# Reshaping a minibinder for a Chlorobiaceae nucleotidyltransferase domain

A phenylalanine on a helix marks one end of this binding site, on a polymerase beta nucleotidyltransferase domain-containing protein from Chlorobiaceae. Acidic side chains and more hydrophobic surface lie beyond it.

Target sequence: MHAKDSKNGEIKRLRQYLENRSDVSFAMVFGSFARGKERKGSDLDVAIFFLEDVVPQGFDVLVFEQELSDVAEREVDLVILNSAGIFLRHQIQKCHQMLVLHSKLAYERYRERTMQDYDEYRYLNPEKSYA

Starting design: SAERLLALARKYYRKMKRAARLLAEEKASGDRSEAYVAYLLNKVERFFDKMKDALESVESYPDEAERIYRAARRLLERVRAAQ

The two are predicted to dock like this:
């Protein structure tokens, strides 16, 4: 909510920037910032789900990450949710702070798919499952 | 430019090394968190991939790009072998 953003100017600047982007379907902060345990040198972990036909690839991901870092005035570690692995998606879903939610439907479909994929992963890999 | 791309690759390699050190420390902890181990392992792999993406765009510095890639590749292999 707005009151918590006053403690983290990085998150406020990033939210304002991403709210104005039409290629972003939803975006989240995860990692230490989402847990409220960030330190002075911590990267800001940002996960973005793009509209399917405009997902950045390769070097374009690095360019966009640098833009986000400049906006946030802190190093950003960008994850593209459209292609992220099952385990990482699950970890992000367990603990995150929503930045932008342009499509609630897209997010709910993503959430359901992530839960289903993780359940399937555990079934096929019982020795590698985590709680 | 080529200089900026190499600087990006060096940055991601530094971040990769830091994540690998934190991973080794957490695994050696008497009270390790498996979720944090998995998070750090994922960071090591993500930074390797980003370093590689930066290097794939570098045409002007093949010797340095190769050295960075080889060092990062060896680190990734050590990290994976320790799992």
């Amino acid at each position: 909510m707005h009151a918590k953003d006053s403690k983290n100017g990085e998150i406020k600047r990033l939210r304002q920037y991403l709210e104005n982007r039409s290629d972003v379907s939803f975006a989240m902060v995860f990692g230490s910032f989402a847990r409220g345990k960030e330190r002075k040198g911590s990267d800001l972990d940002v996960a973005i789900f793009f509209l399917e036909d405009v997902v950045p690839q390769g070097f374009d991901v690095l360019v966009f990450e640098q833009e986000l870092s400049d906006v946030a005035e802190r190093e950003v570690d960008l994850v593209i949710l459209n292609s992220a692995g099952i385990f990482l998606r699950h970890q992000i879903q367990k603990c995150h702070q929503m930045l932008v939610l342009h499509s609630k439907l897209a997010y709910e479909r993503y959430r359901e798919r992530t839960m289903q994929d993780y359940d399937e992963y555990r079934y096929l890999n019982p020795e590698k499952s985590y709680a | 430019s080529a200089e900026r791309l190499l600087a990006l690759a060096r940055k991601y390699y530094r971040k990769m090394k830091r994540a690998a050190r934190l991973l080794a420390e957490e695994k050696a902890s008497g009270d390790r968190s498996e979720a944090y181990v998995a998070y750090l392992l994922n960071k090591v792999e993500r930074f390797f991939d980003k370093m590689k993406d930066a290097l794939e765009s570098v045409e002007s510095y093949p010797d340095e790009a190769e050295r960075i890639y080889r060092a990062a590749r060896r680190l990734l292999e050590r990290v994976r072998a320790a799992q």

The starting design is an 83-residue, three-helix minibinder that meets the target with its first two helices. All structures and outcomes here are a model's predictions, and real binding may differ. Each round modifies the best design so far and is compared with it.

## Leu5Lys/Glu34Leu/Lys50Glu

What happens when binder Lys50 reverses its charge? It pairs with target Glu65 and Asp77, touches Leu62 and hydrogen-bonds to the Leu78 backbone. Binder Leu5 rests on target Phe59, while Glu34 has no steady partner.

The result is a large predicted loss, and the starting design stays. Glu50 gives up the polar links and sits near target Glu65. Repulsion probably contributes, though three positions change together.

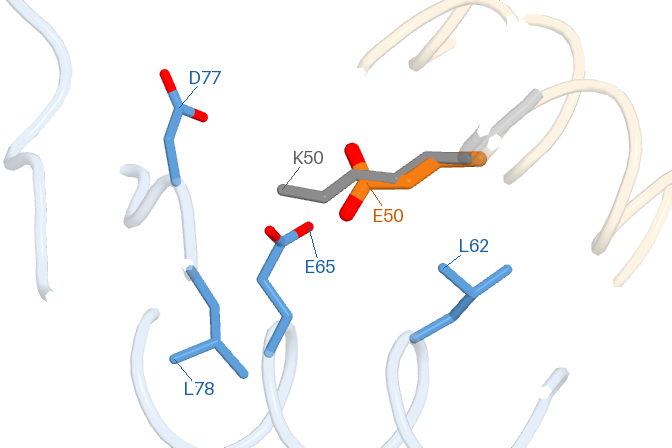
Lys50Glu beside target Leu62, Glu65, Asp77 and Leu78, with the old side chain gray, the new one orange and target residues blue. Throughout, dashed lines are the polar contacts of just the one model drawn; the text counts only contacts that most of the models share.

## Asp53Leu

How does leucine compare with binder Asp53, which lies against target Gly58 from the second helix?

It outperforms aspartate in silico and is kept. Leu53 touches both target Gly58 and Leu62, so the gain likely comes from covering more nonpolar surface.

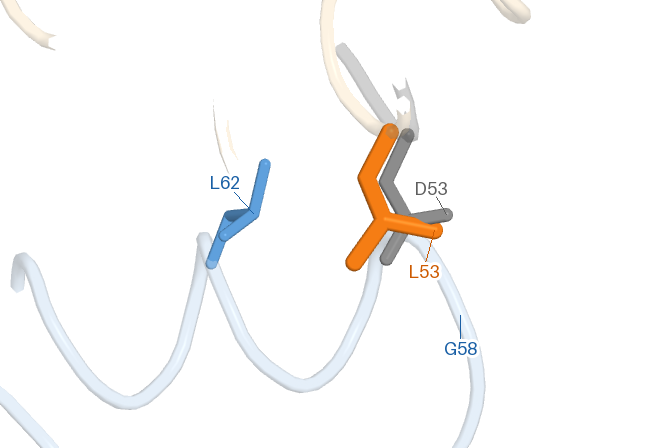
Asp53Leu with target Gly58 and Leu62.

## Ala19Ser/Ser57Gln/Tyr61Asp

Binder Ser57 only grazes target Phe59, and Ala19 and Tyr61 make no lasting contact. What does replacing all three do?

It brings a predicted gain, and all three carry forward. Gln57 settles against target Phe59, while the other two remain off the interface. Its longer reach may help, but the credit cannot be separated.

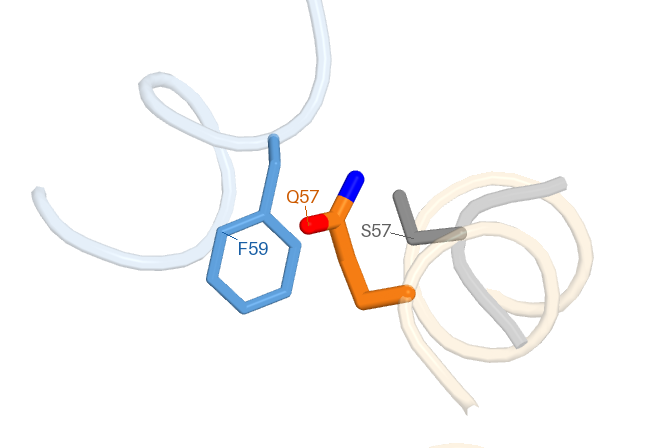
Ser57Gln with target Phe59.

## Lys15Arg/Leu22Tyr/Tyr36Leu

Does it matter which base occupies position 15? Binder Lys15 pairs with target Asp43 and Glu75. Leu22 brushes target Arg39, and Tyr36 brushes target Arg35 and Arg39.

The prediction hardly moves, so the set is left behind. Arg15 keeps both salt bridges and also reaches target Glu65 and the Val76 backbone, while positions 22 and 36 lose touch. Either base seems to suit this acidic patch.

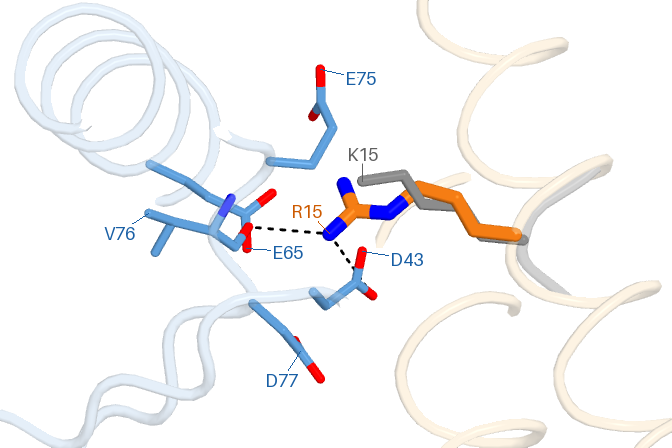
Lys15Arg with target Asp43, Glu65, Glu75, Val76 and Asp77.

## Glu34Thr/Arg46Tyr/Lys50Ala

What if two positive charges leave the second helix? Binder Arg46 pairs with target Asp77 and leans on Val79, Lys50 bridges target Glu65 and Asp77, and Glu34 has no regular partner.

This version underperforms badly in silico and is dropped. Tyr46 hydrogen-bonds to target Glu65 and Thr34 meets Phe87, but Ala50 retains only target Leu62. Losing the salt bridges and Lys50's backbone hydrogen bond together is a plausible cause.

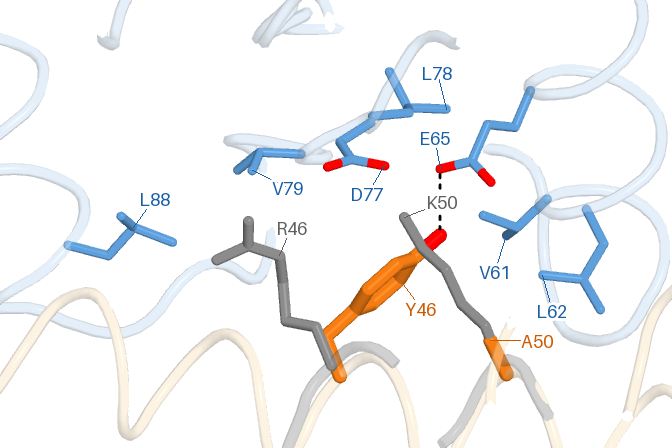
Arg46Tyr and Lys50Ala with target Leu62, Glu65, Asp77, Leu78 and Val79.

## Tyr12Leu/Tyr36Arg/Leu53Asn

Binder Tyr12 lies on target Leu62 and hydrogen-bonds to Glu65, Leu53 covers target Gly58 and Leu62, and Tyr36 skims target Arg35 and Arg39. How do their replacements fare?

A predicted loss rules them out. Leu12 scarcely reaches target Leu62, Asn53 touches only target Gly58, and Arg36 brings like charge near target Arg35. Any of these could be responsible.

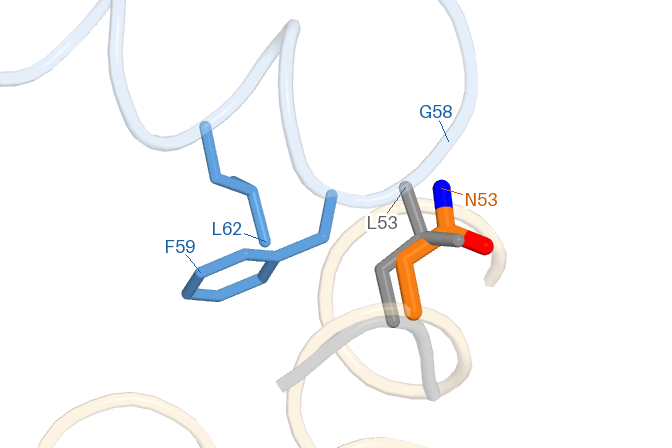
Leu53Asn with target Gly58, Phe59 and Leu62.

## Ser29Asp/Glu34Val/Lys50Tyr

What does an aromatic ring do in place of binder Lys50, with its salt bridges and backbone hydrogen bond? Ser29 and Glu34, also replaced, have no steady contacts.

The design holds level in silico and is not adopted. Tyr50 lies against target Val61, Leu62 and Glu65 and preserves the bond to the Leu78 backbone, while Val34 meets target Tyr130. Glutamate and alanine at position 50 both lack that bond, suggesting that reach and a donor matter more than positive charge.

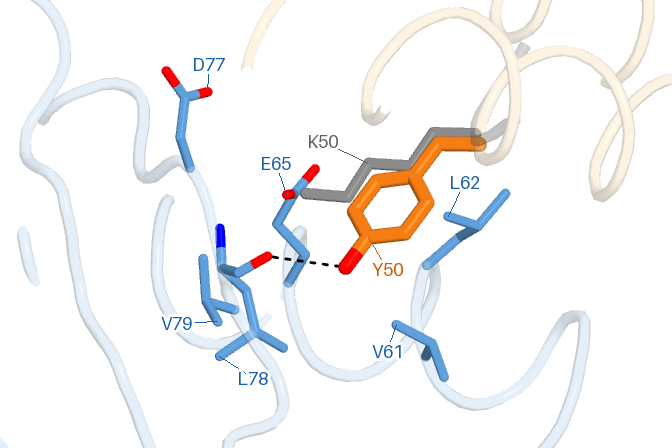
Lys50Tyr with target Val61, Leu62, Glu65, Asp77 and Leu78.

## Arg32Val/Asn42His/Leu53Glu

How does glutamate compare with binder Leu53 over target Gly58 and Leu62? Alongside it, Asn42 rests on target Leu88, and loop residue Arg32 has no partner.

The predicted outcome is a tie, so nothing carries forward. Glu53 keeps both contacts, touches target Phe59 and hydrogen-bonds to its backbone, while His42 meets target Phe87. Leucine and glutamate reach target Leu62 where aspartate and asparagine do not, so reach may be what position 53 needs.

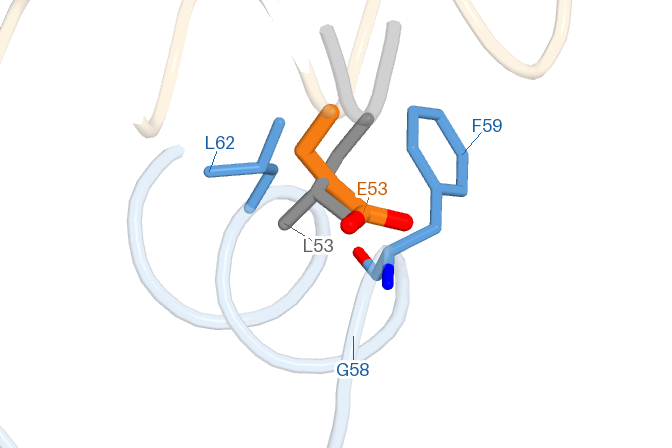
Leu53Glu with target Gly58, Phe59 and Leu62.

## Arg73Lys

What comes of exchanging bases at binder Arg73, on the third helix and clear of the target?

No real change is predicted, and arginine stays. Lys73 keeps the charge and likewise contacts no target residue.

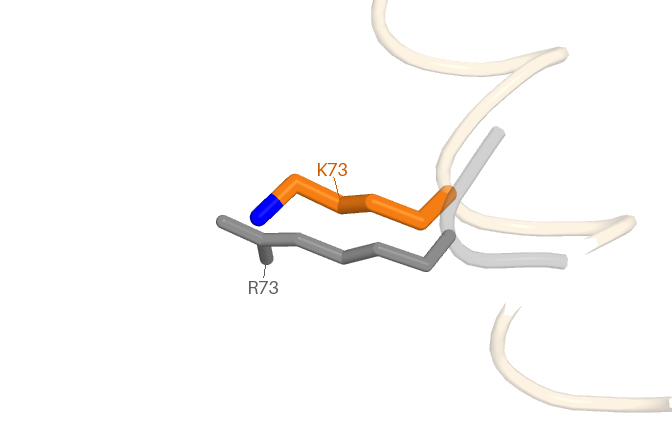
Arg73Lys, with no target residue near enough to draw.

## Ser60Gly

Does loop flexibility matter at binder Ser60, which has no steady target contact?

The two versions are comparable in silico, and serine remains. Gly60 also stays off the interface.

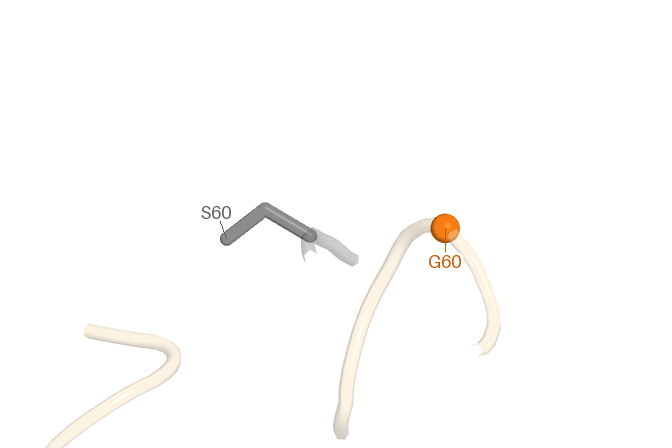
Ser60Gly, with no target residue close enough to show.

## Tyr36His/Ala38Met/Lys43Tyr

Binder Lys43 pairs with target Asp45 and Asp77, Ala38 touches target Phe87, and Tyr36 sits at the rim. What follows from trading that charge for hydrophobic bulk?

The prediction is essentially unchanged, and the set is passed over. The binder shifts, with Tyr43 on target Phe30 and Leu88, Met38 on Phe87 and His36 just reaching Gln91. New packing may offset the lost salt bridges.

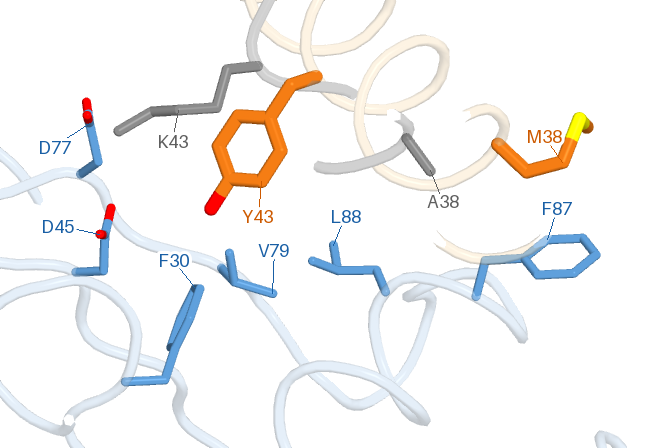
Lys43Tyr and Ala38Met with target Phe30, Asp45, Asp77, Phe87 and Leu88.

## Leu5Ile

Does side-chain branching matter where binder Leu5 meets target Phe59?

Neither gain nor loss is predicted, so leucine stays. Ile5 loses steady contact with the ring, suggesting that this contact adds little.

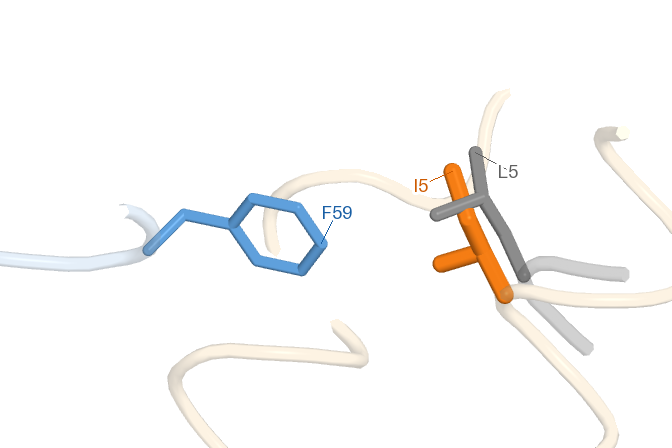
Leu5Ile with target Phe59.

## Ala35Lys/Ala38Val/Tyr39Glu

Binder Tyr39 touches target Gly31 and hydrogen-bonds to Asp45, Ala38 meets target Phe87, and Ala35 grazes target Gln91. What happens when all three change?

The variant draws even in silico and is not kept. Glu39 pairs with target Arg35, Lys35 forms a backbone hydrogen bond with target Gln91, and Val38 loses contact. This region appears to accept alternative partners.

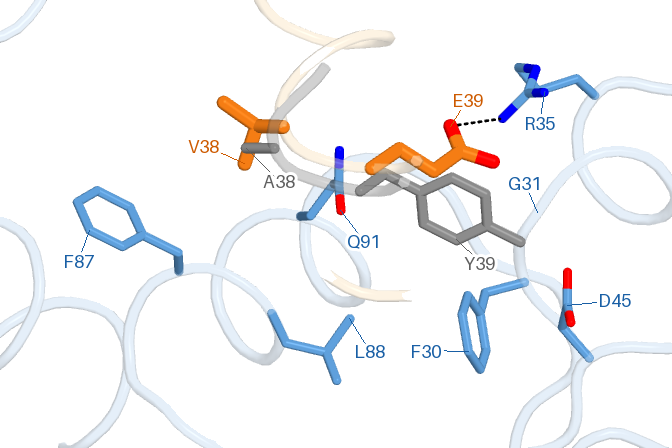
Tyr39Glu and Ala38Val with target Phe30, Gly31, Arg35, Asp45 and Phe87.

## Phe47Thr

How much rests on binder Phe47, whose ring lies against target Asp77?

Little, by prediction, and the best design so far stands. Thr47 loses the contact, while binder Lys43 picks up target Asp43. A ring against a carboxylate probably contributes little.

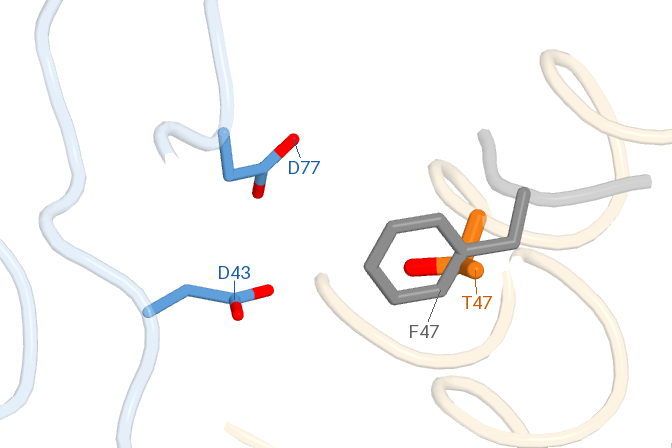
Phe47Thr with target Asp43 and Asp77.

## Tyr12Leu/Gln57Ser/Glu59Pro

What if binder Tyr12, on target Leu62 and Glu65, and Gln57, on target Phe59, both shrink? Glu59, a binder loop residue without contacts, changes too.

The trio underperforms in silico and is discarded. Ser57 still touches target Phe59, but Leu12 has no steady partner. Both rounds containing Tyr12Leu bring predicted losses, which implicates the tyrosine without isolating it.

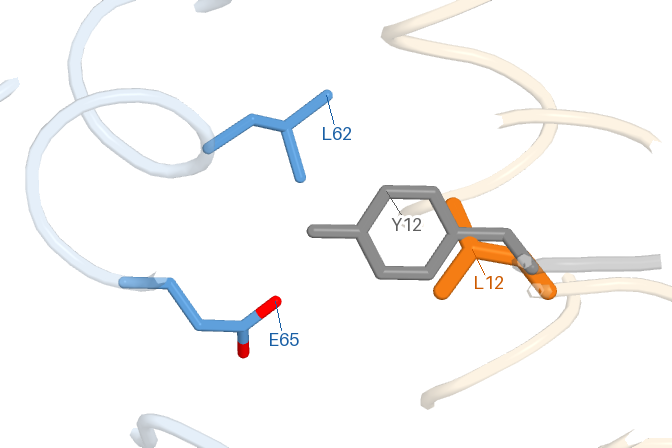
Tyr12Leu with target Leu62 and Glu65.

## Tyr39His

What does a smaller ring do at binder Tyr39, which touches target Gly31 and hydrogen-bonds to Asp45?

It matches tyrosine in silico, and tyrosine is retained. His39 rests on target Phe30 instead, so the hydrogen bond looks dispensable.

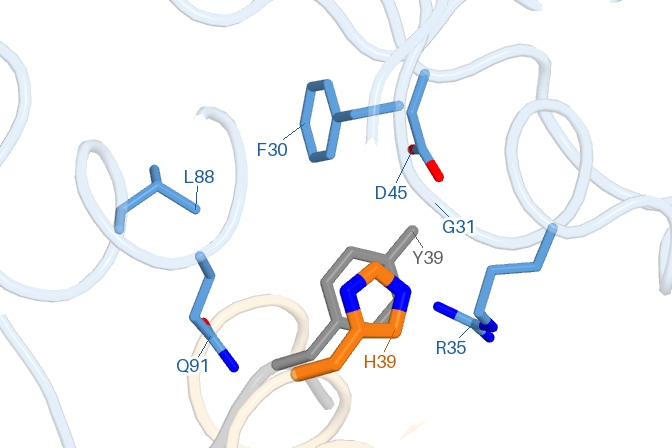
Tyr39His with target Phe30, Gly31 and Asp45.

## Leu23Arg/Ala65Val/Arg73Lys

Binder Leu23, on the first helix, and Ala65 and Arg73, on the third, have no steady target contacts. What does changing them together do?

It yields a predicted gain, and all three are kept. None touches the target. Elsewhere, binder Lys15 gains target Asp77 and Arg18 gains target Asp43, while Tyr39 loses its bond to target Asp45 and Lys43 its bridge to target Asp77. These contacts do not clearly explain the gain, and Arg73Lys alone is neutral.

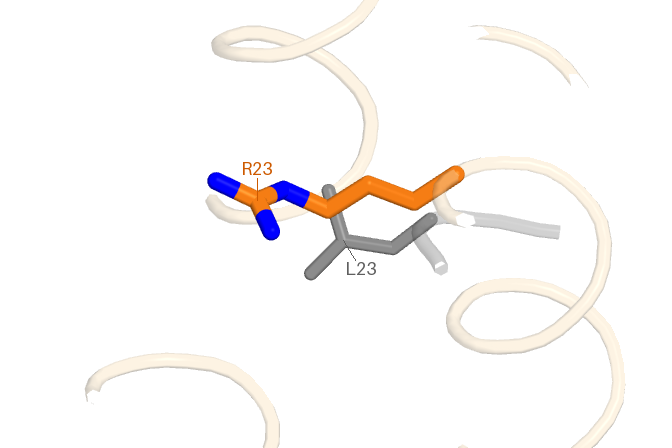
Leu23Arg, with no target residue within drawing range.

## Tyr36Gln/Asn42Leu/Ala54Gly

Binder Asn42 now rests on target Phe87, Ala54 lightly touches target Phe59 and Leu62, and Tyr36 has no steady partner. How does the second helix take these substitutions?

The predicted loss is large, and they are rejected. The model cannot place the binder reliably, so new contacts are unknown. Glycine might weaken the helix, but that is conjecture.

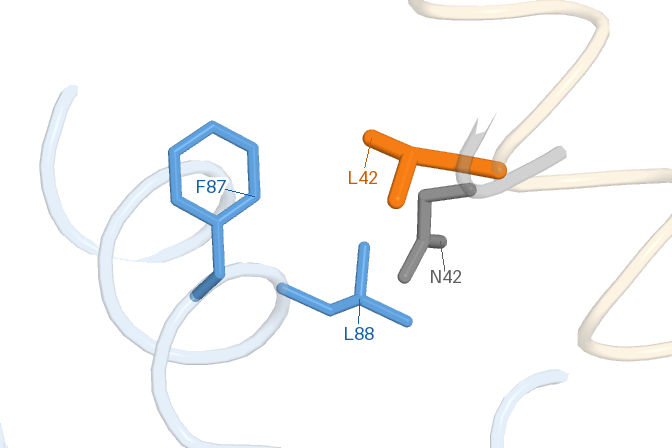
Asn42Leu with target Phe87 and Leu88.

## The resulting design

The best design overall carries Ala19Ser/Leu23Arg/Asp53Leu/Ser57Gln/Tyr61Asp/Ala65Val/Arg73Lys. It far outperforms the start in silico, with a confidently modelled interface.

Final sequence: SAERLLALARKYYRKMKRSARLRAEEKASGDRSEAYVAYLLNKVERFFDKMKLALEQVESDPDEVERIYRAAKRLLERVRAAQ

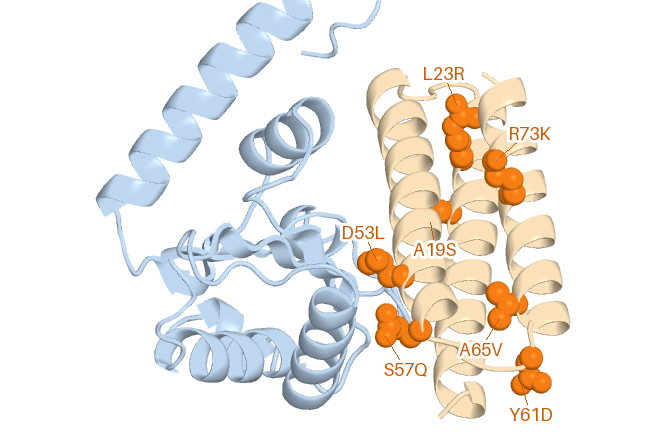
The final complex, with the target pale blue, the binder pale orange and side chains that differ from the start as orange spheres.

## What does this target want from a binder?

The predictions favor a binder centered on target Leu62, Glu65 and the Leu78 backbone. Binder position 50 suits a long hydrogen-bond donor, lysine or tyrosine. Position 53 suits a side chain that reaches target Leu62, with leucine the best supported. Tyr12 appears worth keeping, and Gln57 against target Phe59 may help.

Basic residues at binder positions 11, 15 and 18 complement target Asp43, Glu75 and Asp77. Binder positions 38, 39, 42 and 46 cover target Phe30, Val79, Phe87 and Leu88, with some latitude at 38 and 39.

The predictions argue against glutamate or alanine at position 50, aspartate or asparagine at 53, leucine at 12, and the Tyr36Gln/Asn42Leu/Ala54Gly combination. Except for aspartate at 53, these cautions rest on substitutions made in groups.